# Edits to an antibody Fv against a bacterial NIPSNAP domain-containing protein

The target is a bacterial NIPSNAP domain-containing protein, or possibly one domain of it: MITYIELWKAKSTWNDLSKEERENYTNGLGPAIQKLLDNGVQIISWGANDTATVKKVGYDYFAVWSFPSEDAAREFEKMVESVGWHNYFDQVNASGMTTSPQEVIGQMIQAEALAV

The starting Fv, with heavy (HC) and light (LC) chains each numbered sequentially: VH: EVQLVESGAEVKKPGASVKVSCKASGYRFTEYIMHWVRQAPGQRLEWMGWIIVFADKTKYSQKFQDRVTITRDTSASTAYMELSSLRSEDTAIYYCARDVYIVLGPSSTIINLNIAYWGQGTLVTVSS VL: QSALTQPASVSGSPGQSITISCTGTSSDIGKYNDVSWFQQHPGKAPKLMLYDVSERPSGVSSRFSGSKSGNTASLTISGLQAEDEADYYCSSPVSDSTVVFGGGTKLTVL

Predicted starting complex, target first:
């Protein structure tokens, strides 16, 4: 299981489209997203970033996904490129194997120990 | 698993209205298009209309647009189809059916429309 | 709204392959790759067998395949079985954002 976080913000290329053009683009994403869902990808959450958040990121929206494998995540990234998403949105991602707080904290502690 | 459960059979007189409900489960109700399709006895399937559930936006067949109203209640995960001014020719099984594809925008134009998962059907009989 | 044209009936023997055609126009089948096929047994709701011309939903046998050329889509059933005896319908979106069904084909397995 891979957790995948997208953070994006609209470019002028998106903002300069008409409302109808933006609607048509987003409706065209359905088949690609449905194929992901049919292959075991899950949408965990999508939302708008709250401006009141302490240490907030410089992006307007977030999505959190669960992928069944690294291959599914790489196919997702190819799909995002192929639909021209990056022509309209500036985006950063974070992703990795879904583990536990205990495993993450344990790794953090080991890196501090090695730095001594 | 996607499940669509429709309301029970109805018997109506000419000139009345009927409202059929369709309760959805097993998926995110608001994220898909719901279609309504009818089939008169021994006849072909007839598409009546669709709704983009989250947007409450509809498109109707020209044949039915003066008499059909499609609505939904997102809190109940339920879609509705109302057909008014009933005639004997409206005797049919009425189906709700979900589209294959998730819908992310409220556009009523250029939608990838593939009817997929069907309710069990509701028999509406119109007789005098 | 015009129906898509399907043959009224087709027949075949167990183990044979058959093809059901669905002919439309440049405003529907000729324009879109969103052709769907439905199987309907008597007294039952339609079941999706193919979508997007040739895509099989989970649980549908690989004996069912689809293709499209110009304004005509085709459903092919290989290795015919008795349970394949049913009515078959095609559908397509139309350029005005509506949907049209074919008139239906009764498949008889003899």

All structures here are computer models, and every effect on binding is predicted by scoring them, not measured.

1. The first candidate carries HC Y32E, in CDR-H1. The tyrosine lies against Q34, a helical residue of the target, and hydrogen-bonds to it. Predicted affinity is far lower, so the starting design remains the incumbent. The model cannot place the candidate reliably on the target. Glutamate can accept hydrogen bonds, but it adds a charge and lacks the flat ring that probably supports the glutamine side chain.

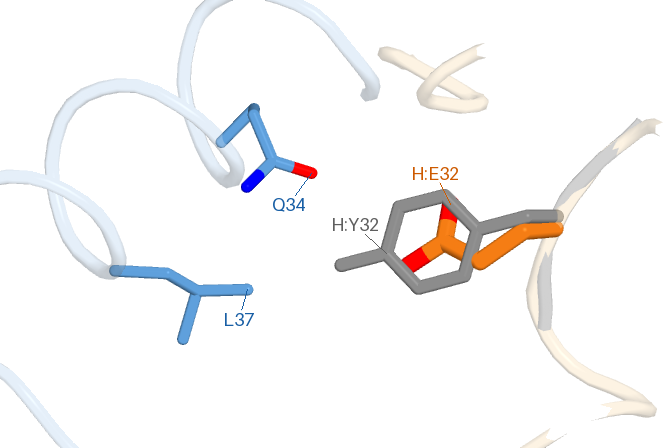
HC Y32E is overlaid on the incumbent's pose near target Q34 and L37, with the old side chain in gray, the new one in orange and target residues in blue. The close-ups each come from a single predicted structure, whose polar contacts are dashed; some don't hold up in repeat predictions, and the text doesn't count them.

2. HC I102K+V103P changes neighboring residues in CDR-H3. I102 rests on target G30 and I33 while its backbone hydrogen-bonds to target Q34, and V103 has no consistent contact. The candidate underperforms the incumbent in silico by a wide margin. Its binding mode is uncertain. Lysine may suit the nonpolar patch poorly, and proline may distort the backbone beside the hydrogen bond, but the effects cannot be separated.

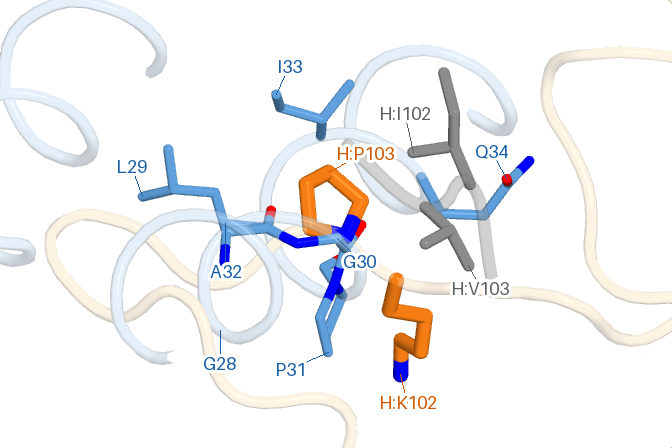
HC I102K+V103P is overlaid on the incumbent's pose beside target residues G28 through Q34.

3. Further along CDR-H3, the edits are HC L104S+P106Y. L104 sits against target L29 and I33, whereas P106 only grazes target E23. This pair is far inferior by the score, and no dependable pose emerges. Serine is probably too small and polar to replace leucine against aliphatic side chains. Removing the proline could also loosen the loop.

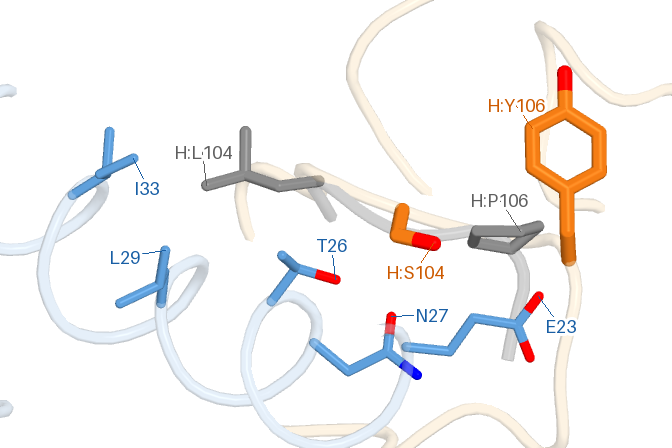
HC L104S+P106Y is shown with target E23, T26, N27, L29 and I33.

4. HC I110G+I111L replaces two CDR-H3 isoleucines, each in slight contact with target N27. The candidate is predicted to bind more tightly and becomes the incumbent. L111 now packs against N27, and G110 lies lightly along target N24, N27 and G28. Nearby, HC S107 exchanges its hydrogen bond to target N27 for one to target E23. Removing β-branched side chains may let the loop settle closer to the helix, although neither edit can be credited individually.

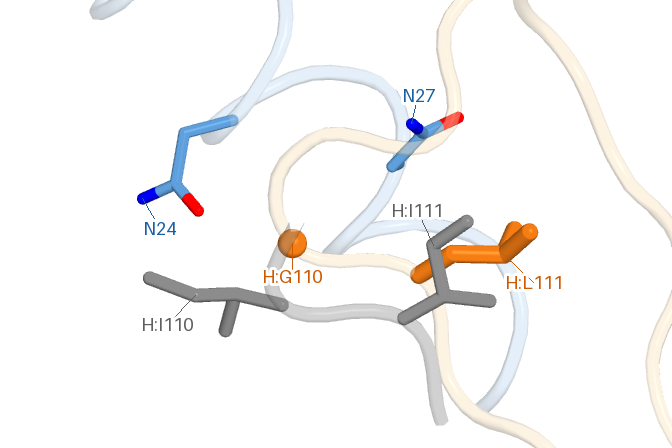
HC I110G+I111L is shown with target N24 and N27.

5. HC Y32H+L111I pairs a smaller ring at position 32 with a return to isoleucine at 111. In the incumbent, Y32 contacts and hydrogen-bonds to target Q34, and L111 lies against target N27. The result is a much lower predicted affinity. I111 maintains the packing against N27, but H32 only brushes Q34 and forms no hydrogen bond. This points to the shorter reach of histidine as the likelier cause, without ruling out a cost from the reversion.

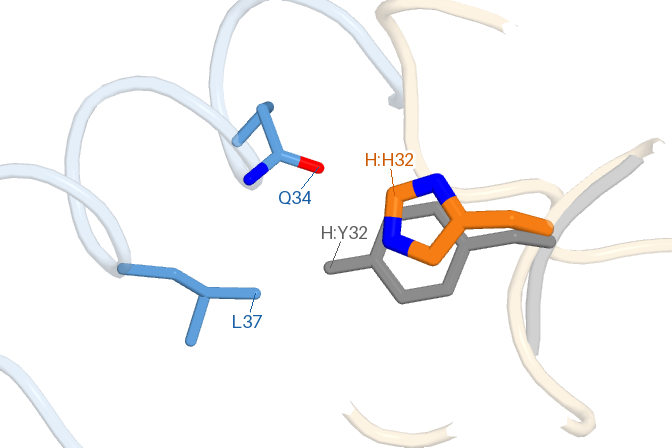
The HC Y32H edit is shown with target Q34 and L37.

6. HC V100R+N112R puts arginine toward both ends of CDR-H3. V100 makes only glancing contact with target Q34, as does N112 with target P31. In silico, the incumbent far outperforms this candidate, for which the model finds no convincing placement. Long, charged side chains may crowd the interface or disturb the base of the loop. Light contact with the target need not mean that a position is free to change.

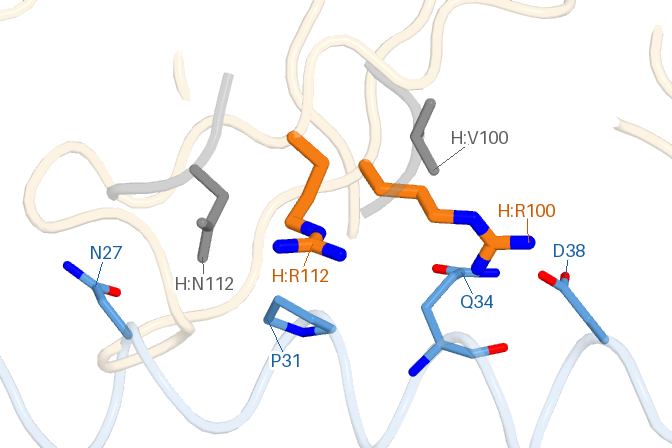
HC V100R+N112R is overlaid on the incumbent's pose near target N27, P31, Q34 and D38.

7. HC Y101S+L104W shrinks one CDR-H3 side chain and enlarges another. Y101 covers target G30, P31 and Q34, and L104 meets target L29 and I33. The candidate is predicted to bind far more weakly, and its position on the target is unresolved. Serine gives up the broad ring surface that suits an exposed glycine and proline. Tryptophan is hydrophobic but may be too bulky for the space leucine occupies, so either edit could be responsible.

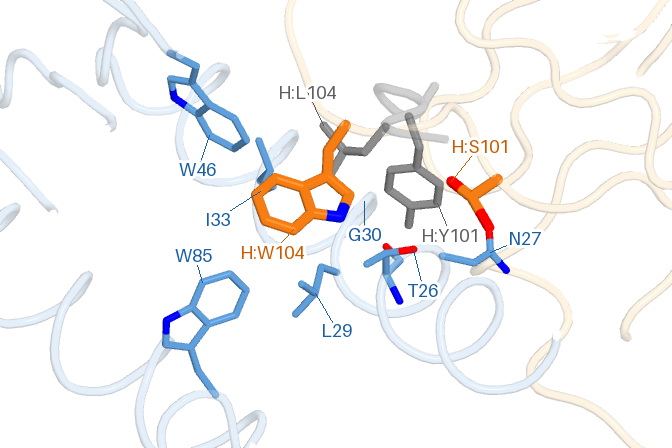
HC Y101S+L104W is shown with target T26, N27, L29, G30, I33, W46 and W85.

8. HC S108E + LC P93G edits CDR-H3 and CDR-L3 together. HC S108 just reaches target N27, and LC P93 has no persistent target contact. Superior by the score, this candidate takes over as the incumbent. HC E108 still only skims N27, and LC G93 makes no stable contact either. Elsewhere, the HC G105 backbone gains a hydrogen bond to target N27, while HC S107 loses its bond to target E23. The benefit may come indirectly through loop shape, since the edited residues' own contacts do not explain it.

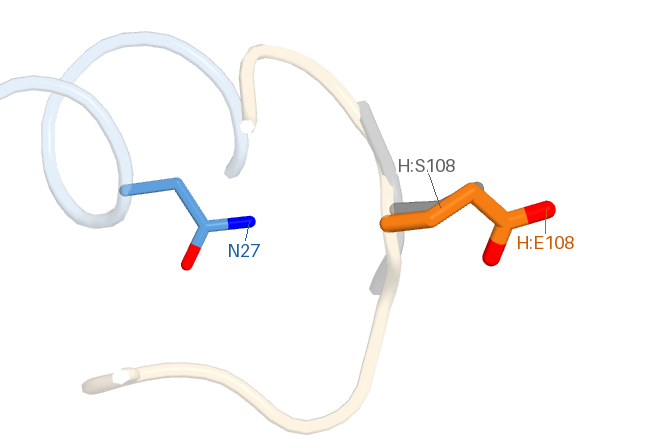
The HC S108E edit is shown with target N27.

9. HC Y101Q+L104Q introduces glutamine where Y101 lies over target P31 and Q34 and where L104 lies against target L29 and I33. The candidate falls far below the incumbent in predicted affinity and cannot be positioned with confidence. Glutamine retains some bulk, but its flexible, polar side chain is probably a poor substitute for a ring or a branched hydrocarbon on this largely nonpolar surface.

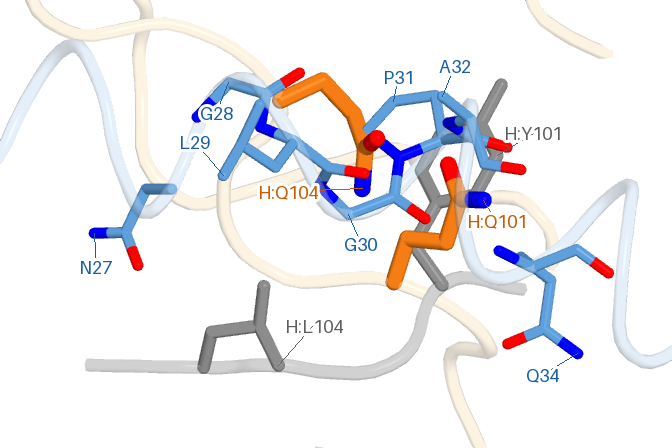
HC Y101Q+L104Q is overlaid on the incumbent's pose near target N27 through A32 and Q34.

10. The edits in this candidate are HC Y32H+G110Y. Y32 engages target Q34 through its ring and a hydrogen bond, and the G110 backbone in the current incumbent hydrogen-bonds to target N24. The candidate underperforms severely in silico, with no well-defined complex. Histidine may again fall short of Q34, and a large ring at 110 could obstruct the close approach of the backbone to N24.

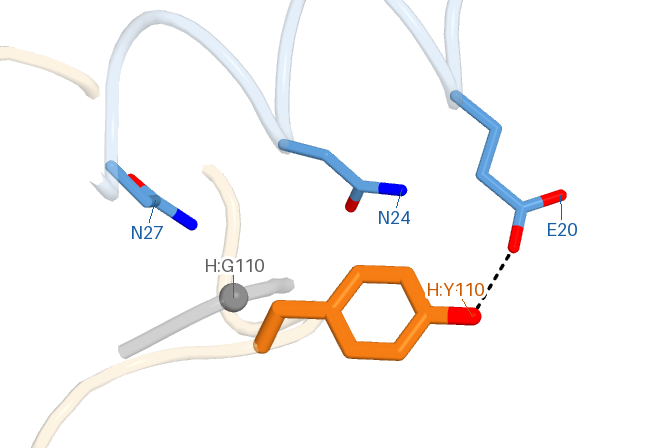
The HC G110Y edit is shown with target E20, N24 and N27.

11. HC Y101L+G110R alters the tyrosine that covers target P31 and Q34, together with the glycine whose backbone bonds to target N24. Binding is predicted to be much weaker. The modelled placement is too uncertain to assign contacts. Leucine keeps position 101 hydrophobic but lacks a flat face, while arginine adds bulk and charge where there was no side chain. Both are plausible costs.

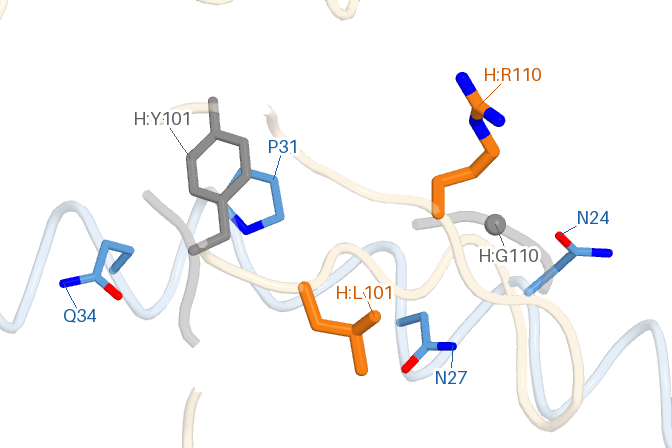
HC Y101L+G110R is overlaid on the incumbent's pose near target N24, N27, P31 and Q34.

12. HC Y32N+G110N places asparagine at the residue that rests on and bonds to target Q34, and at the one whose backbone bonds to target N24. By the score, the candidate is greatly inferior, and it yields no trustworthy pose. Asparagine often tolerates glycine-like backbone angles, but it is much shorter than tyrosine. Every candidate that replaces Y32 fares badly, so that edit could suffice to explain the loss, leaving the need for glycine at 110 unproven.

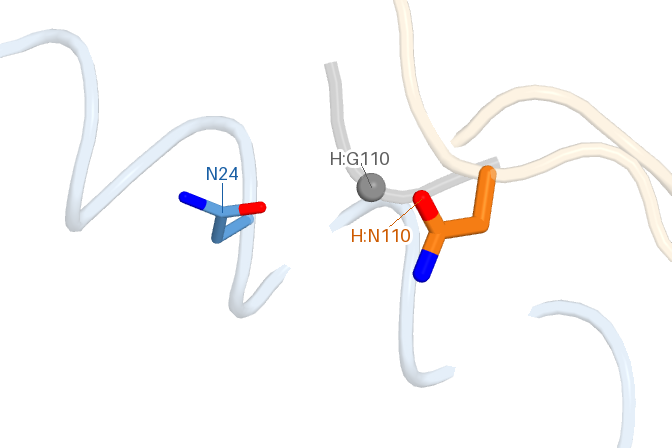
The HC G110N edit is overlaid on the incumbent's pose beside target N24.

13. HC V100W+Y101L moves the aromatic side chain one position earlier in CDR-H3. V100 has marginal contact with target Q34, and Y101 lies across target P31 and Q34. Predicted affinity is again far lower, and the model does not settle on a binding mode. Adjacent side chains often point in different directions, so W100 probably cannot replace the ring at 101 and may itself crowd the loop.

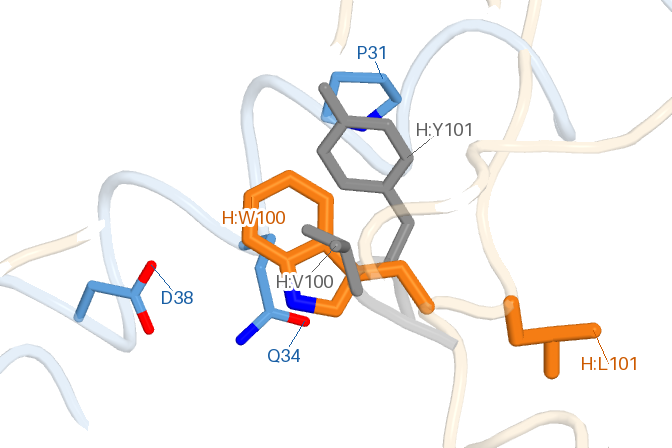
HC V100W+Y101L is overlaid on the incumbent's pose near target P31, Q34 and D38.

14. HC E31Y is a single edit in CDR-H1, at a glutamate with no sustained target contact. The candidate outperforms the incumbent in silico and replaces it. Y31 makes light contact with target I43, a strand residue whose backbone already hydrogen-bonds to HC R28. The gain belongs to this edit, although so slight a contact explains it only in part. The ring may add some nonpolar coverage, and removing a negative charge may help against this acidic target.

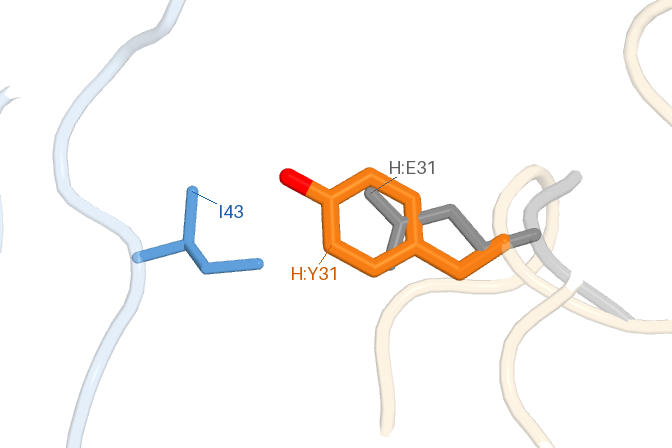
HC E31Y is shown with target I43.

15. HC G105T adds a side chain to a CDR-H3 glycine whose backbone hydrogen-bonds to target N27. The candidate is predicted to bind more weakly and is not retained. T105 packs against target T26 and hydrogen-bonds to N27, HC L104 also reaches T26, and HC S107 bonds to target E23. However, the hydrogen bonds from HC T109 to target E23 and from the HC G110 backbone to target N24 disappear, as does HC L111's packing against N27. The threonine appears to shift the loop, gaining local contacts at the expense of more valuable ones further along.

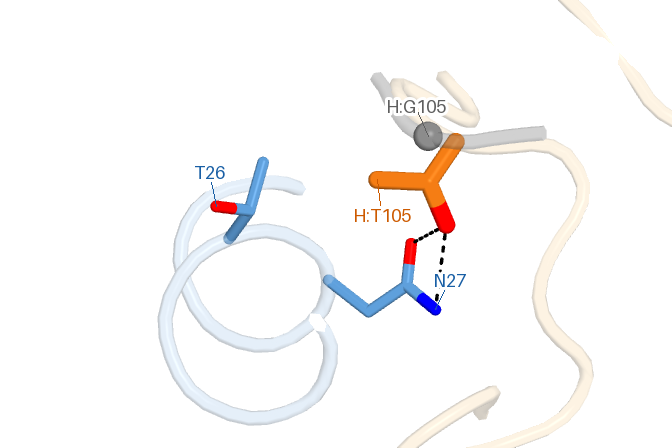
HC G105T is shown with target T26 and N27.

16. HC T109N + LC S97A combines edits in CDR-H3 and CDR-L3. HC T109 rests against target E23 and hydrogen-bonds to it, with its backbone bonded to target N27, while LC S97 has no lasting contact. Predicted affinity is essentially unchanged, so the incumbent stays. HC N109 preserves the hydrogen bonds but not the packing, HC S107 gains a bond to E23, and LC A97 makes no consistent contact. Position 109 seems to accept another small polar residue, perhaps with S107 compensating for the lost packing.

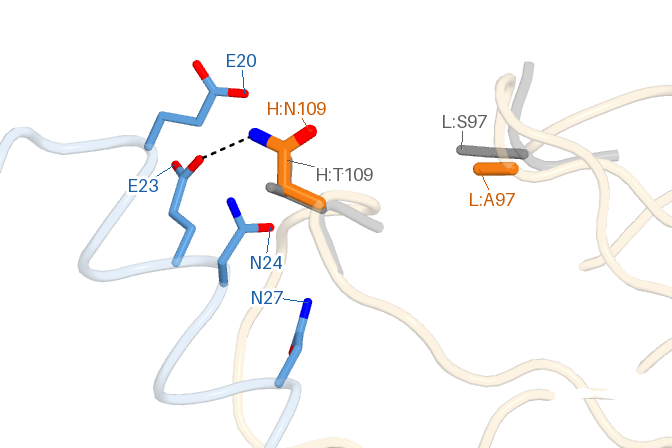
HC T109N + LC S97A is shown with target E20, E23, N24 and N27.

The best design overall is candidate 14, which carries HC E31Y+S108E+I110G+I111L + LC P93G. Its interface is modelled with confidence, and it is predicted to bind much more tightly than the starting Fv.

Final sequence: VH: EVQLVESGAEVKKPGASVKVSCKASGYRFTYYIMHWVRQAPGQRLEWMGWIIVFADKTKYSQKFQDRVTITRDTSASTAYMELSSLRSEDTAIYYCARDVYIVLGPSETGLNLNIAYWGQGTLVTVSS VL: QSALTQPASVSGSPGQSITISCTGTSSDIGKYNDVSWFQQHPGKAPKLMLYDVSERPSGVSSRFSGSKSGNTASLTISGLQAEDEADYYCSSGVSDSTVVFGGGTKLTVL

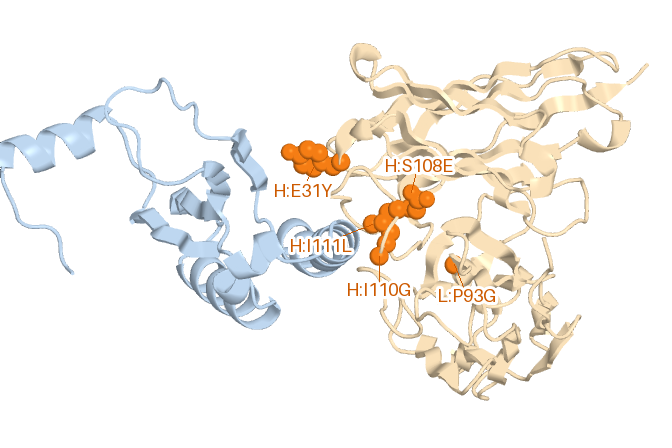
The final complex is shown with the target in pale blue, the binder in pale orange and the side chains that differ from the start as orange spheres.

The predictions favor a binder that covers the target's helical surface from L29 to Q34 with aromatic and aliphatic side chains. They support tyrosine at HC 32 to pack against and bond to target Q34, and tyrosine at HC 101 over target P31 and Q34. HC I102 and L104 supply medium-sized hydrophobic groups against target L29, G30 and I33, with the I102 backbone bonded to target Q34. At the edge of the site, HC R28 bonds to the backbone of target I43, and tyrosine is preferred to glutamate at HC 31.

On the polar stretch formed by target E23, N24 and N27, the predictions favor a close-fitting CDR-H3 that makes hydrogen bonds through the backbone of HC G105, S107, T109 and G110. This goes with glycine at HC 105 and probably 110, threonine or asparagine at HC 109 to engage target E23, and leucine at HC 111 against target N27. HC E108 and LC G93 are supported only as a pair.

The predictions argue against replacing HC Y32, Y101, I102 or L104, and against large side chains at HC 100, 110 or 112, although most of that evidence comes from paired edits. They also disfavor adding a local contact that costs the rest of CDR-H3 its hold on the helix.